Client: The target is ornithine cyclodeaminase from Lawsonella clevelandensis: MRILSFNTIDSFARNHLEAATMVEWVEDALTHKQEAILPAKTEVDLDERLLGCPGTGFYDVMPAIVPHLGIAGTKLVDGFPQRSPSVAAEITVTDLATGELLALVDGTWITAWRTGAVAAHSALTFANTHPTTNAHAVTNARPTDGSSSNGSPTDGSSADSNYADMQRIGIVGLGNTAVTFLHIMASAHPERFYEVTVLQYKDQHERFAERFTGFPNVVLPICAS

The starting minibinder is: MLKISEEVKNVLEVLRLLGKDALEARDKDEKEYQKYKNAFKFQYHGGKEAIDYEKYKGEIDEDDVEKVYKIIDERLEEIE

Structure prediction before any mutation:
Amino acid sequence: MRILSFNTIDSFARNHLEAATMVEWVEDALTHKQEAILPAKTEVDLDERLLGCPGTGFYDVMPAIVPHLGIAGTKLVDGFPQRSPSVAAEITVTDLATGELLALVDGTWITAWRTGAVAAHSALTFANTHPTTNAHAVTNARPTDGSSSNGSPTDGSSADSNYADMQRIGIVGLGNTAVTFLHIMASAHPERFYEVTVLQYKDQHERFAERFTGFPNVVLPICAS
Amino acid sequence: MLKISEEVKNVLEVLRLLGKDALEARDKDEKEYQKYKNAFKFQYHGGKEAIDYEKYKGEIDEDDVEKVYKIIDERLEEIE
């Protein structure tokens, strides 16, 4: 059995994992989904009485059988209010043919980047199929902090061809999913130019834009009223 | 002004196009059908949140949100 920590996965991804490969993995999973066995998750709520502290948590278990990869897996994801970060996940990988436990994998990196990769796959599916439409894909990147994150499209958007092959992208919220999504889009297709409209933001758009200064193919709005 | 209408129209048009793609693929190519259905479902959830934000801003009222939700829910059922 191998144990793959967050740092091991993050280091591998930084050095060896291309953004386009993550999108391909999403498509592979989707096109074999009918062969997979994906039961509903089992969820246990953790209240103050169980935790012995203020706040609430959860303990979720999600098994899967993935025949086209020859594996069975289980994701354990949980939230504990006193832990930082509060949410963590672990994934077991078992050989479907032998029953051997092959790996225990940290699920935190995978959860964040898998979500961004699913968003990117959706946006690329639309953009590749409908390149001539003025409509744009919208990612679900709503923050989880319980406060509204406000985004507003601007009138007179720069949809005009200031950049050849400009693609418009709408982002709902500026959470971690927005970061991973746009990073994947910009990295997988550096030849494409993205005009990004934030549909929900507060005062976070400048910090968000700073994360993408290294991507000349991404155009972000200035704060709108 | 037209921002409210344009954003809701954008959501509906994206879902219309992806829904059409999914239905056309369903009869011909299971892998393509799953690809378009997944893209539709992702945009369906993002679209609902965008519409909820329009309601929060007061740019669409609750009754109109429910009508739009019904439209996109029916399209989701159609492609399932």
């Amino acid at each position: 059995m191998r144990i793959l920590s967050f740092n091991t996965i993050d280091s591998f991804a930084r050095n060896h994992l291309e953004a386009a490969t993550m999108v391909e993995w999403v498509e592979d999973a989707l096109t074999h989904k009918q062969e997979a066995i994906l039961p509903a998750k089992t969820e246990v709520d953790l209240d103050e009485r169980l935790l012995g502290c203020p706040g609430t948590g959860f303990y979720d278990v999600m098994p899967a059988i993935v025949p086209h990869l020859g594996i069975a897996g289980t994701k354990l994801v949980d939230g504990f209010p006193q832990r930082s970060p509060s949410v963590a996940a672990e994934i077991t990988v078992t050989d479907l043919a032998t029953g051997e436990l092959l790996a225990l994998v940290d699920g935190t990196w995978i959860t964040a980047w898998r979500t961004g990769a699913v968003a990117a796959h959706s946006a690329l599916t639309f953009a590749n199929t409908h390149p001539t439409t003025n409509a744009h894909a919208v990612t679900n990147a709503r923050p989880t902090d319980g406060s509204s994150s406000n985004g507003s499209p601007t009138d007179g958007s720069s949809a005009d061809s200031n950049y050849a092959d400009m693609q418009r992208i709408g982002i709902v919220g500026l959470g971690n999913t927005a970061v991973t999504f746009l990073h994947i889009m910009a990295s997988a297709h550096p030849e494409r130019f993205y005009e990004v409209t934030v549909l929900q933001y507060k005062d976070q758009h400048e910090r968000f834009a700073e994360r993408f200064t290294g991507f000349p193919n991404v155009v972000l709005p200035i704060c709108a009223s | 002004m037209l921002k409210i209408s344009e954003e809701v129209k954008n959501v509906l048009e994206v879902l219309r196009l992806l829904g059409k793609d999914a239905l056309e693929a369903r009869d011909k190519d299971e892998k393509e059908y799953q690809k378009y259905k997944n893209a539709f479902k992702f945009q369906y959830h993002g679209g609902k949140e965008a519409i909820d934000y329009e309601k929060y801003k007061g740019e669409i009222d609750e009754d109109d949100v429910e009508k739009v939700y019904k439209i996109i829910d029916e399209r989701l059922e159609e492609i399932e």

Consultant: All structures and outcomes here are computed predictions, untested by experiment.

Client: Does mutating the binder's glutamate 30 to glutamine and alanine 39 to leucine enhance affinity over the starting baseline?

Consultant: No, predicted affinity is greatly diminished. Both sit in helix 2. Gln30 adds a hydrogen bond to target Gln34, but Leu39 loses alanine's backbone hydrogen bond to target Ser122. Leucine may be too bulky there, though neither mutation is isolated.

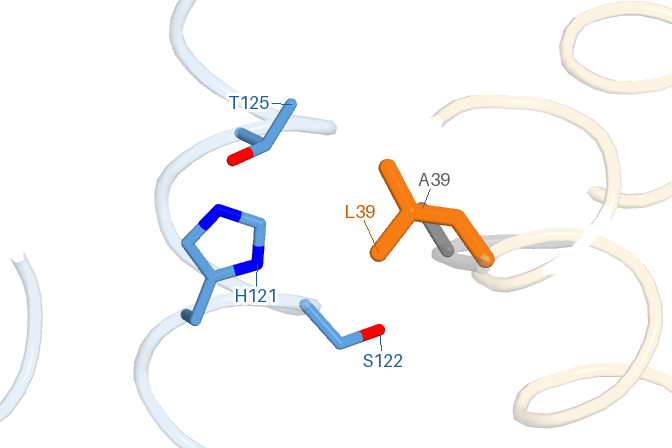
Alanine 39 to leucine beside target His121, Ser122 and Thr125, with the old side chain gray, the new orange and target residues blue. The close-ups each come from a single predicted structure, whose polar contacts are dashed; the text follows the consensus of the predictions, so the two can differ.

Client: Is leucine 17 to proline, with alanine 39 to leucine, neutral for binding?

Consultant: No, it's predicted to be highly detrimental, leaving no reliable binding arrangement. Leu17 in helix 1 normally rests against target Phe126 and His130. Proline could disrupt that helix, and Leu39 may again crowd the interface.

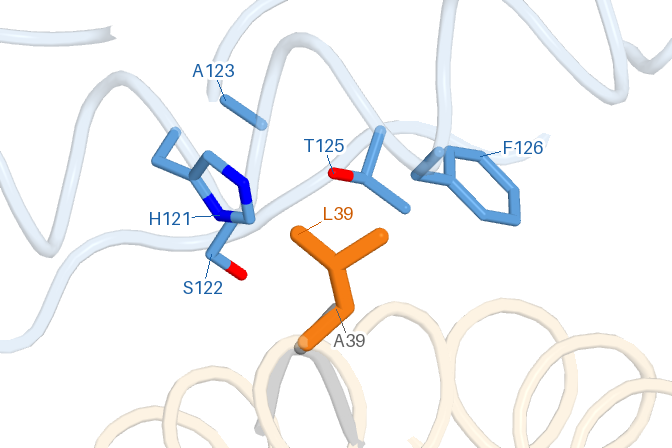
Alanine 39 to leucine, overlaid on the baseline pose, near target Ser122, Thr125 and Phe126.

Client: After leucine 18 to valine, does the binder attach better?

Consultant: No, it's expected to attach far less well, and its placement becomes uncertain. Leu18 joins binder Val14 and Leu17 around target Phe126. Valine is also hydrophobic, but it is shorter and less suited to helices, so it may leave that ring poorly covered.

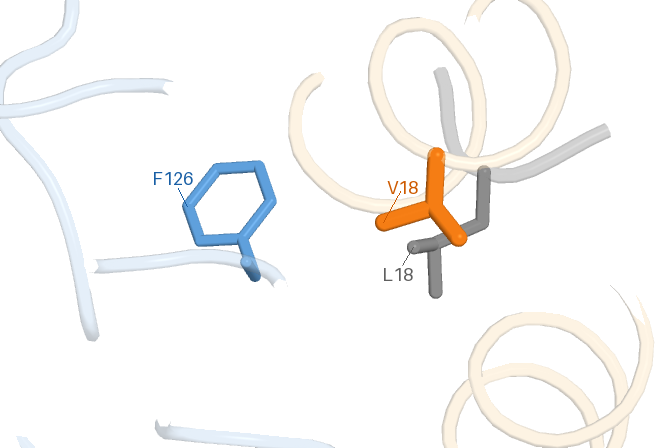
Leucine 18 to valine beside target Phe126.

Client: How would you describe the impact of aspartate 21 to glycine plus glutamate 49 to leucine?

Consultant: Most likely very negative, with no dependable complex predicted. Asp21 in helix 1 hydrogen-bonds to target His130, while Glu49 in helix 2 bonds to target Asn140 and lies against Arg142. Neither replacement side chain can make such bonds, so either loss could matter.

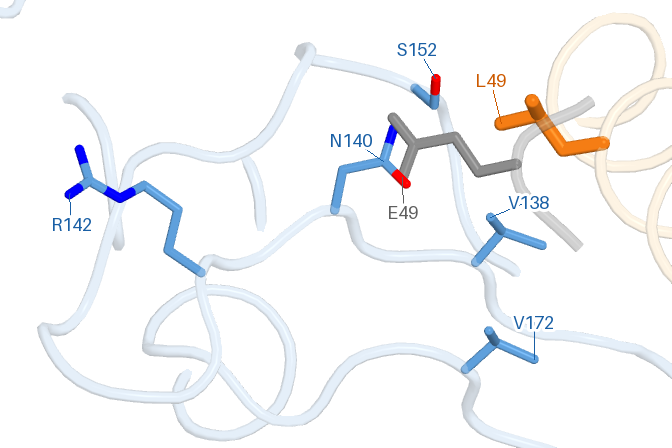
Glutamate 49 to leucine near target Asn140, Arg142 and Val172.

Client: What do glutamate 30 to leucine and tyrosine 53 to phenylalanine do to target recognition?

Consultant: Predicted recognition suffers badly, and no convincing pose emerges. In the baseline, Glu30 meets target Gln34, and Tyr53 in helix 2 lies against target Leu199 and Gln200. Both mutations remove polar groups near polar partners, but their effects can't be separated.

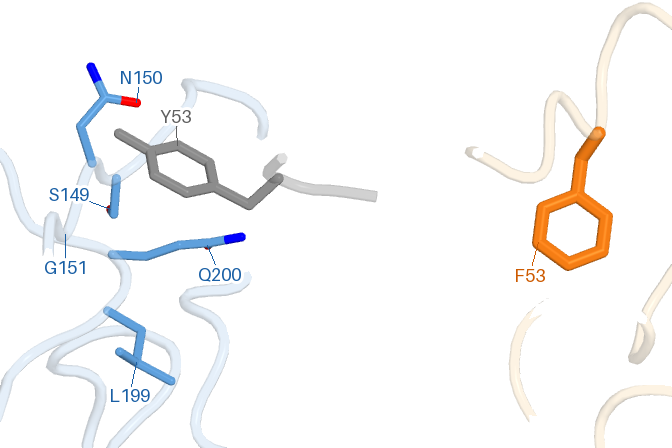
Tyrosine 53 to phenylalanine, overlaid on the baseline pose, near target Leu199 and Gln200.

Client: What would you expect glutamate 30 to proline to do to binding strength?

Consultant: Probably strengthen it, so Pro30 enters the baseline. The contacts don't explain the gain: proline only grazes target Gln34, and binder Glu49 loses its hydrogen bond to target Asn140. Proline may instead steady the backbone early in helix 2, where it is easier to accommodate than mid-helix.

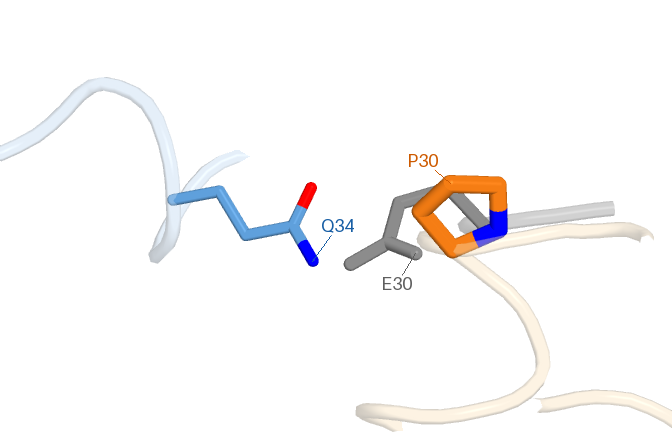
Glutamate 30 to proline beside target Gln34.

Client: Do glutamine 34 to glutamate and lysine 35 to glycine enhance affinity over this baseline?

Consultant: No, predicted affinity drops sharply, and the binder has no clear placement. Binder Gln34 only brushes the target, whereas Lys35 lies along target His121 and Thr125. Glycine removes that side chain and could loosen helix 2, though the added negative charge may contribute too.

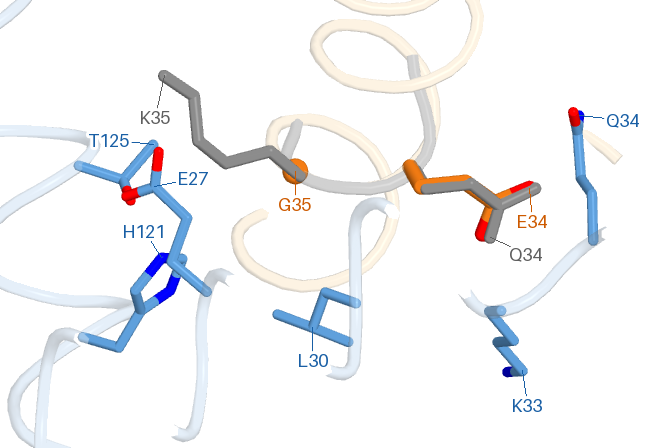
Glutamine 34 to glutamate and lysine 35 to glycine, overlaid on the baseline pose, near target Glu27, Gln34, His121 and Thr125.

Client: Is lysine 35 to histidine, with phenylalanine 42 to leucine, a neutral change?

Consultant: No, it's predicted to be very detrimental, with no trustworthy pose. Phe42 in helix 2 nestles against target Val118, Ala119, Ser122 and Thr139, a patch that leucine may underfill. Histidine also lacks lysine's reach and dependable charge. Either could be responsible.

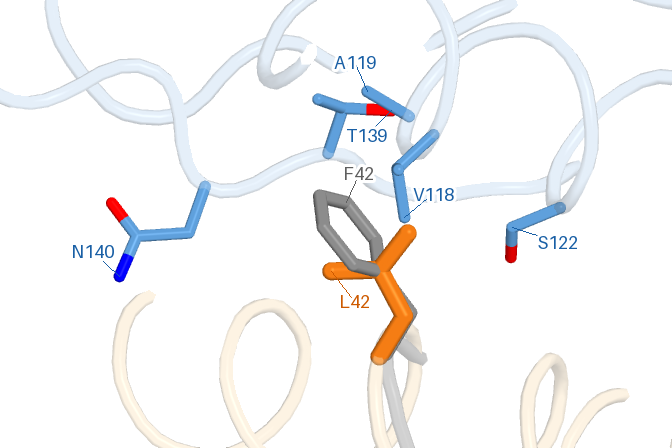
Phenylalanine 42 to leucine, overlaid on the baseline pose, near target Val118, Ala119, Ser122 and Thr139.

Client: Does the binder attach better after glutamate 7 to leucine and asparagine 38 to alanine?

Consultant: No, modelled attachment is far poorer. Position 7 in helix 1 goes from skimming target His136 and Leu199 to skimming Asn140, while Ala38 keeps asparagine's contact with target Leu30. The binder shifts and its Asn10 loses a hydrogen bond to target His136, which may explain the decline.

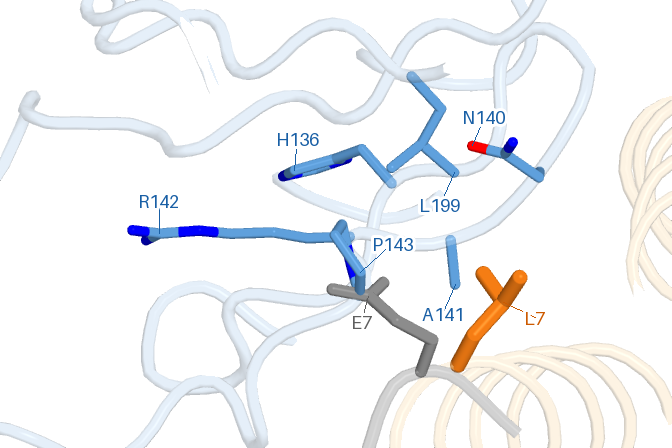
Glutamate 7 to leucine near target His136, Asn140 and Leu199.

Client: What is the impact of glutamine 43 to leucine?

Consultant: Most likely strongly negative, as no credible complex is predicted. Gln43 in helix 2 touches target Ala137 and hydrogen-bonds to both Ser122 and the backbone of Val138. Leucine is similar in size but has no amide, so it probably leaves those polar groups without a partner.

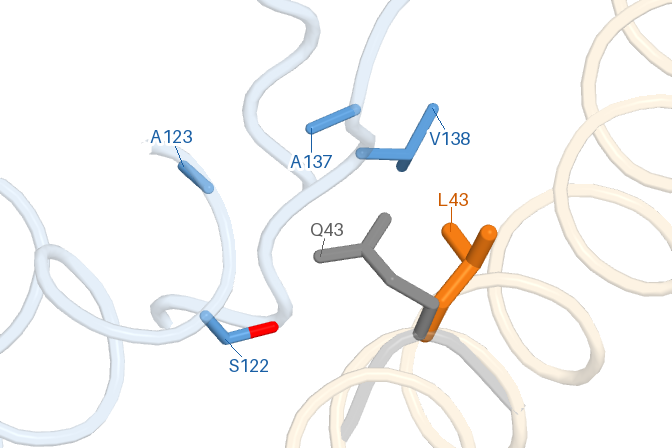
Glutamine 43 to leucine, overlaid on the baseline pose, near target Ser122, Ala137 and Val138.

Client: How do asparagine 38 to histidine and glutamate 59 to leucine affect recognition?

Consultant: Predicted recognition improves, and both join the baseline. His38 in helix 2 meets target Leu30 as asparagine does, perhaps covering it better with its ring. Position 59, in a loop, has no lasting target contact either way. Neither mutation can be credited alone.

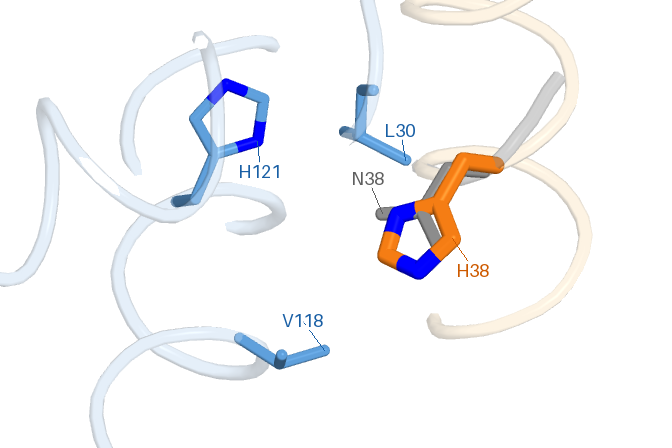
Asparagine 38 to histidine near target Leu30, Val118 and His121.

Client: What should glutamate 32 to alanine and glutamine 34 to tyrosine do to binding strength?

Consultant: Probably strengthen it, so both are carried forward. Tyr34 settles against target Gln34, a firmer contact than glutamine makes in the baseline, while position 32 stays clear of the target. Binder Lys35 gains a salt bridge to target Glu27. These gains may outweigh three losses: binder Lys35 and Glu49 leave target Thr125 and Arg142 respectively, and binder Tyr36 drops its hydrogen bond to target Thr129.

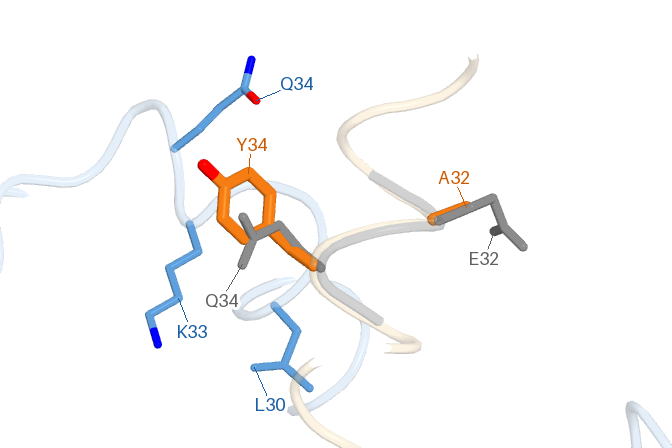
Glutamine 34 to tyrosine and glutamate 32 to alanine near target Leu30, Lys33 and Gln34.

Client: Do lysine 35 to glutamate and tyrosine 56 to leucine enhance affinity?

Consultant: No, computed affinity is much diminished. Glu35 still touches target His121, but the salt bridge to Glu27 gives way to two neighbouring negative charges. Leu56 loses tyrosine's contact with target Tyr201, and binder Tyr53 slips off target Gln200 and Tyr201. Repulsion and lost aromatic packing plausibly both contribute.

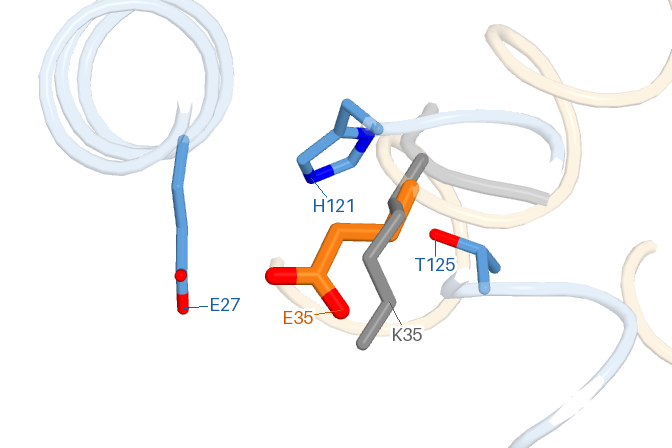
Lysine 35 to glutamate near target Glu27, His121 and Thr125.

Client: Is glutamate 13 to aspartate, with tyrosine 36 to histidine, neutral for binding?

Consultant: Yes, it's predicted to be roughly neutral, and the baseline stays. The smaller Asp13 only just reaches target Ala135, and His36 only just reaches target Thr125 and Thr129, while binder Lys35 regains Thr125. That suggests some tolerance at both positions.

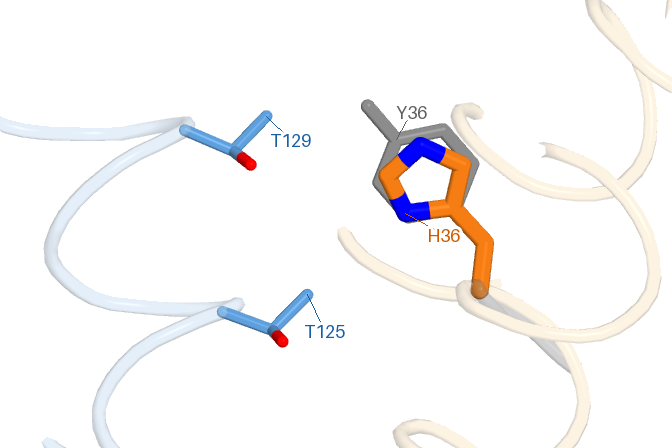
Tyrosine 36 to histidine beside target Thr125 and Thr129.

Client: After aspartate 21 to glutamate, does the binder attach better?

Consultant: No, it's expected to attach much less well. Glu21 keeps the hydrogen bond to target His130 and adds packing against Thr129 and His130, while binder Tyr36 recovers its bond to Thr129. The contacts don't account for the decline, though the longer side chain may fit awkwardly.

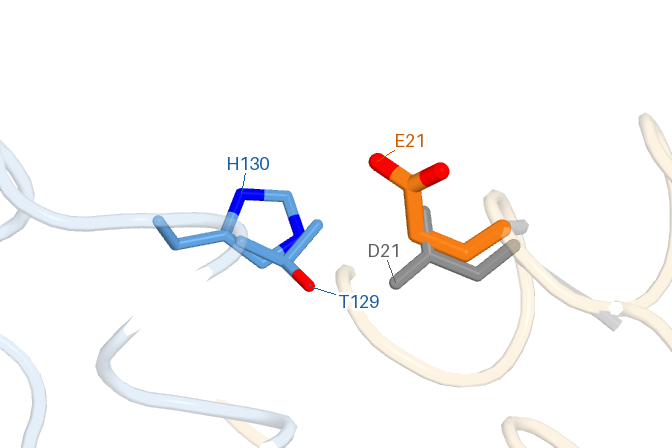
Aspartate 21 to glutamate beside target Thr129 and His130.

Client: How would you describe the impact of leucine 2 to valine plus tyrosine 34 to glutamine?

Consultant: Most likely negative for predicted binding, so the baseline holds. Position 2, in a loop, makes no stable target contact with either residue. The restored glutamine still meets target Gln34, and binder Lys35 regains target Thr125. Tyrosine's broader surface may suit this spot better, but the mutation at position 2 clouds that inference.

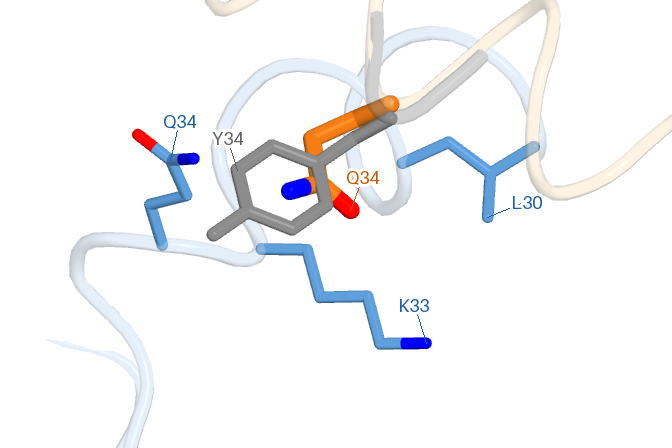
Tyrosine 34 to glutamine near target Leu30, Lys33 and Gln34.

Client: Which candidate is best overall?

Consultant: The one combining Pro30, Ala32, Tyr34, His38 and Leu59. It is predicted to bind far better than the starting design, with a confidently modelled interface.

Its sequence is: MLKISEEVKNVLEVLRLLGKDALEARDKDPKAYYKYKHAFKFQYHGGKEAIDYEKYKGLIDEDDVEKVYKIIDERLEEIE

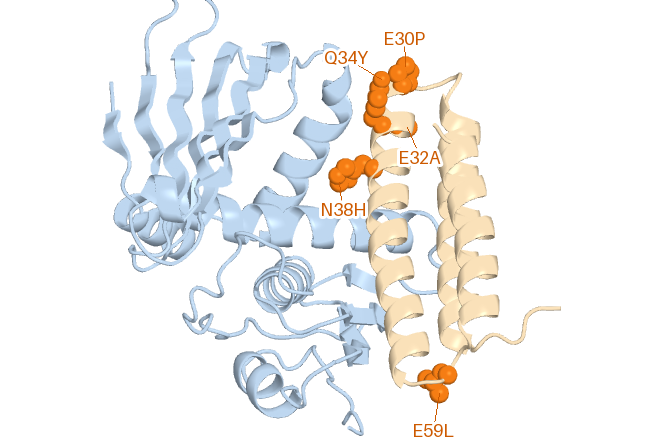
The final complex, with the target pale blue, the binder pale orange and side chains that differ from the start as orange spheres.

Client: What does this target want from a binder?

Consultant: The predictions favor two helices combining hydrophobic packing with well-placed polar groups. On helix 1, that means Val14, Leu17 and Leu18 around target Phe126, Asn10 bonding to target His136, and a short aspartate at 21 for target His130.

On helix 2, they favor Gln43's amide for target Ser122 and Val138, a small residue at 39, Phe42's ring by target Val118 and Ala119, and a positive Lys35 facing target Glu27. Glu49 pairs with target Arg142 in the final model, and Tyr53 and Tyr56 meet target Tyr201. Proline suits position 30, and rings at 34 and 38 appear helpful, while 13 and 36 seem more forgiving.

The clearest things to avoid are shortening Leu18, lengthening Asp21 and making position 43 nonpolar. With less certainty, because the mutations come in pairs, the predictions also discourage proline at 17, negative charge at 35, bulk at 39 and losing the rings at 42 or 56.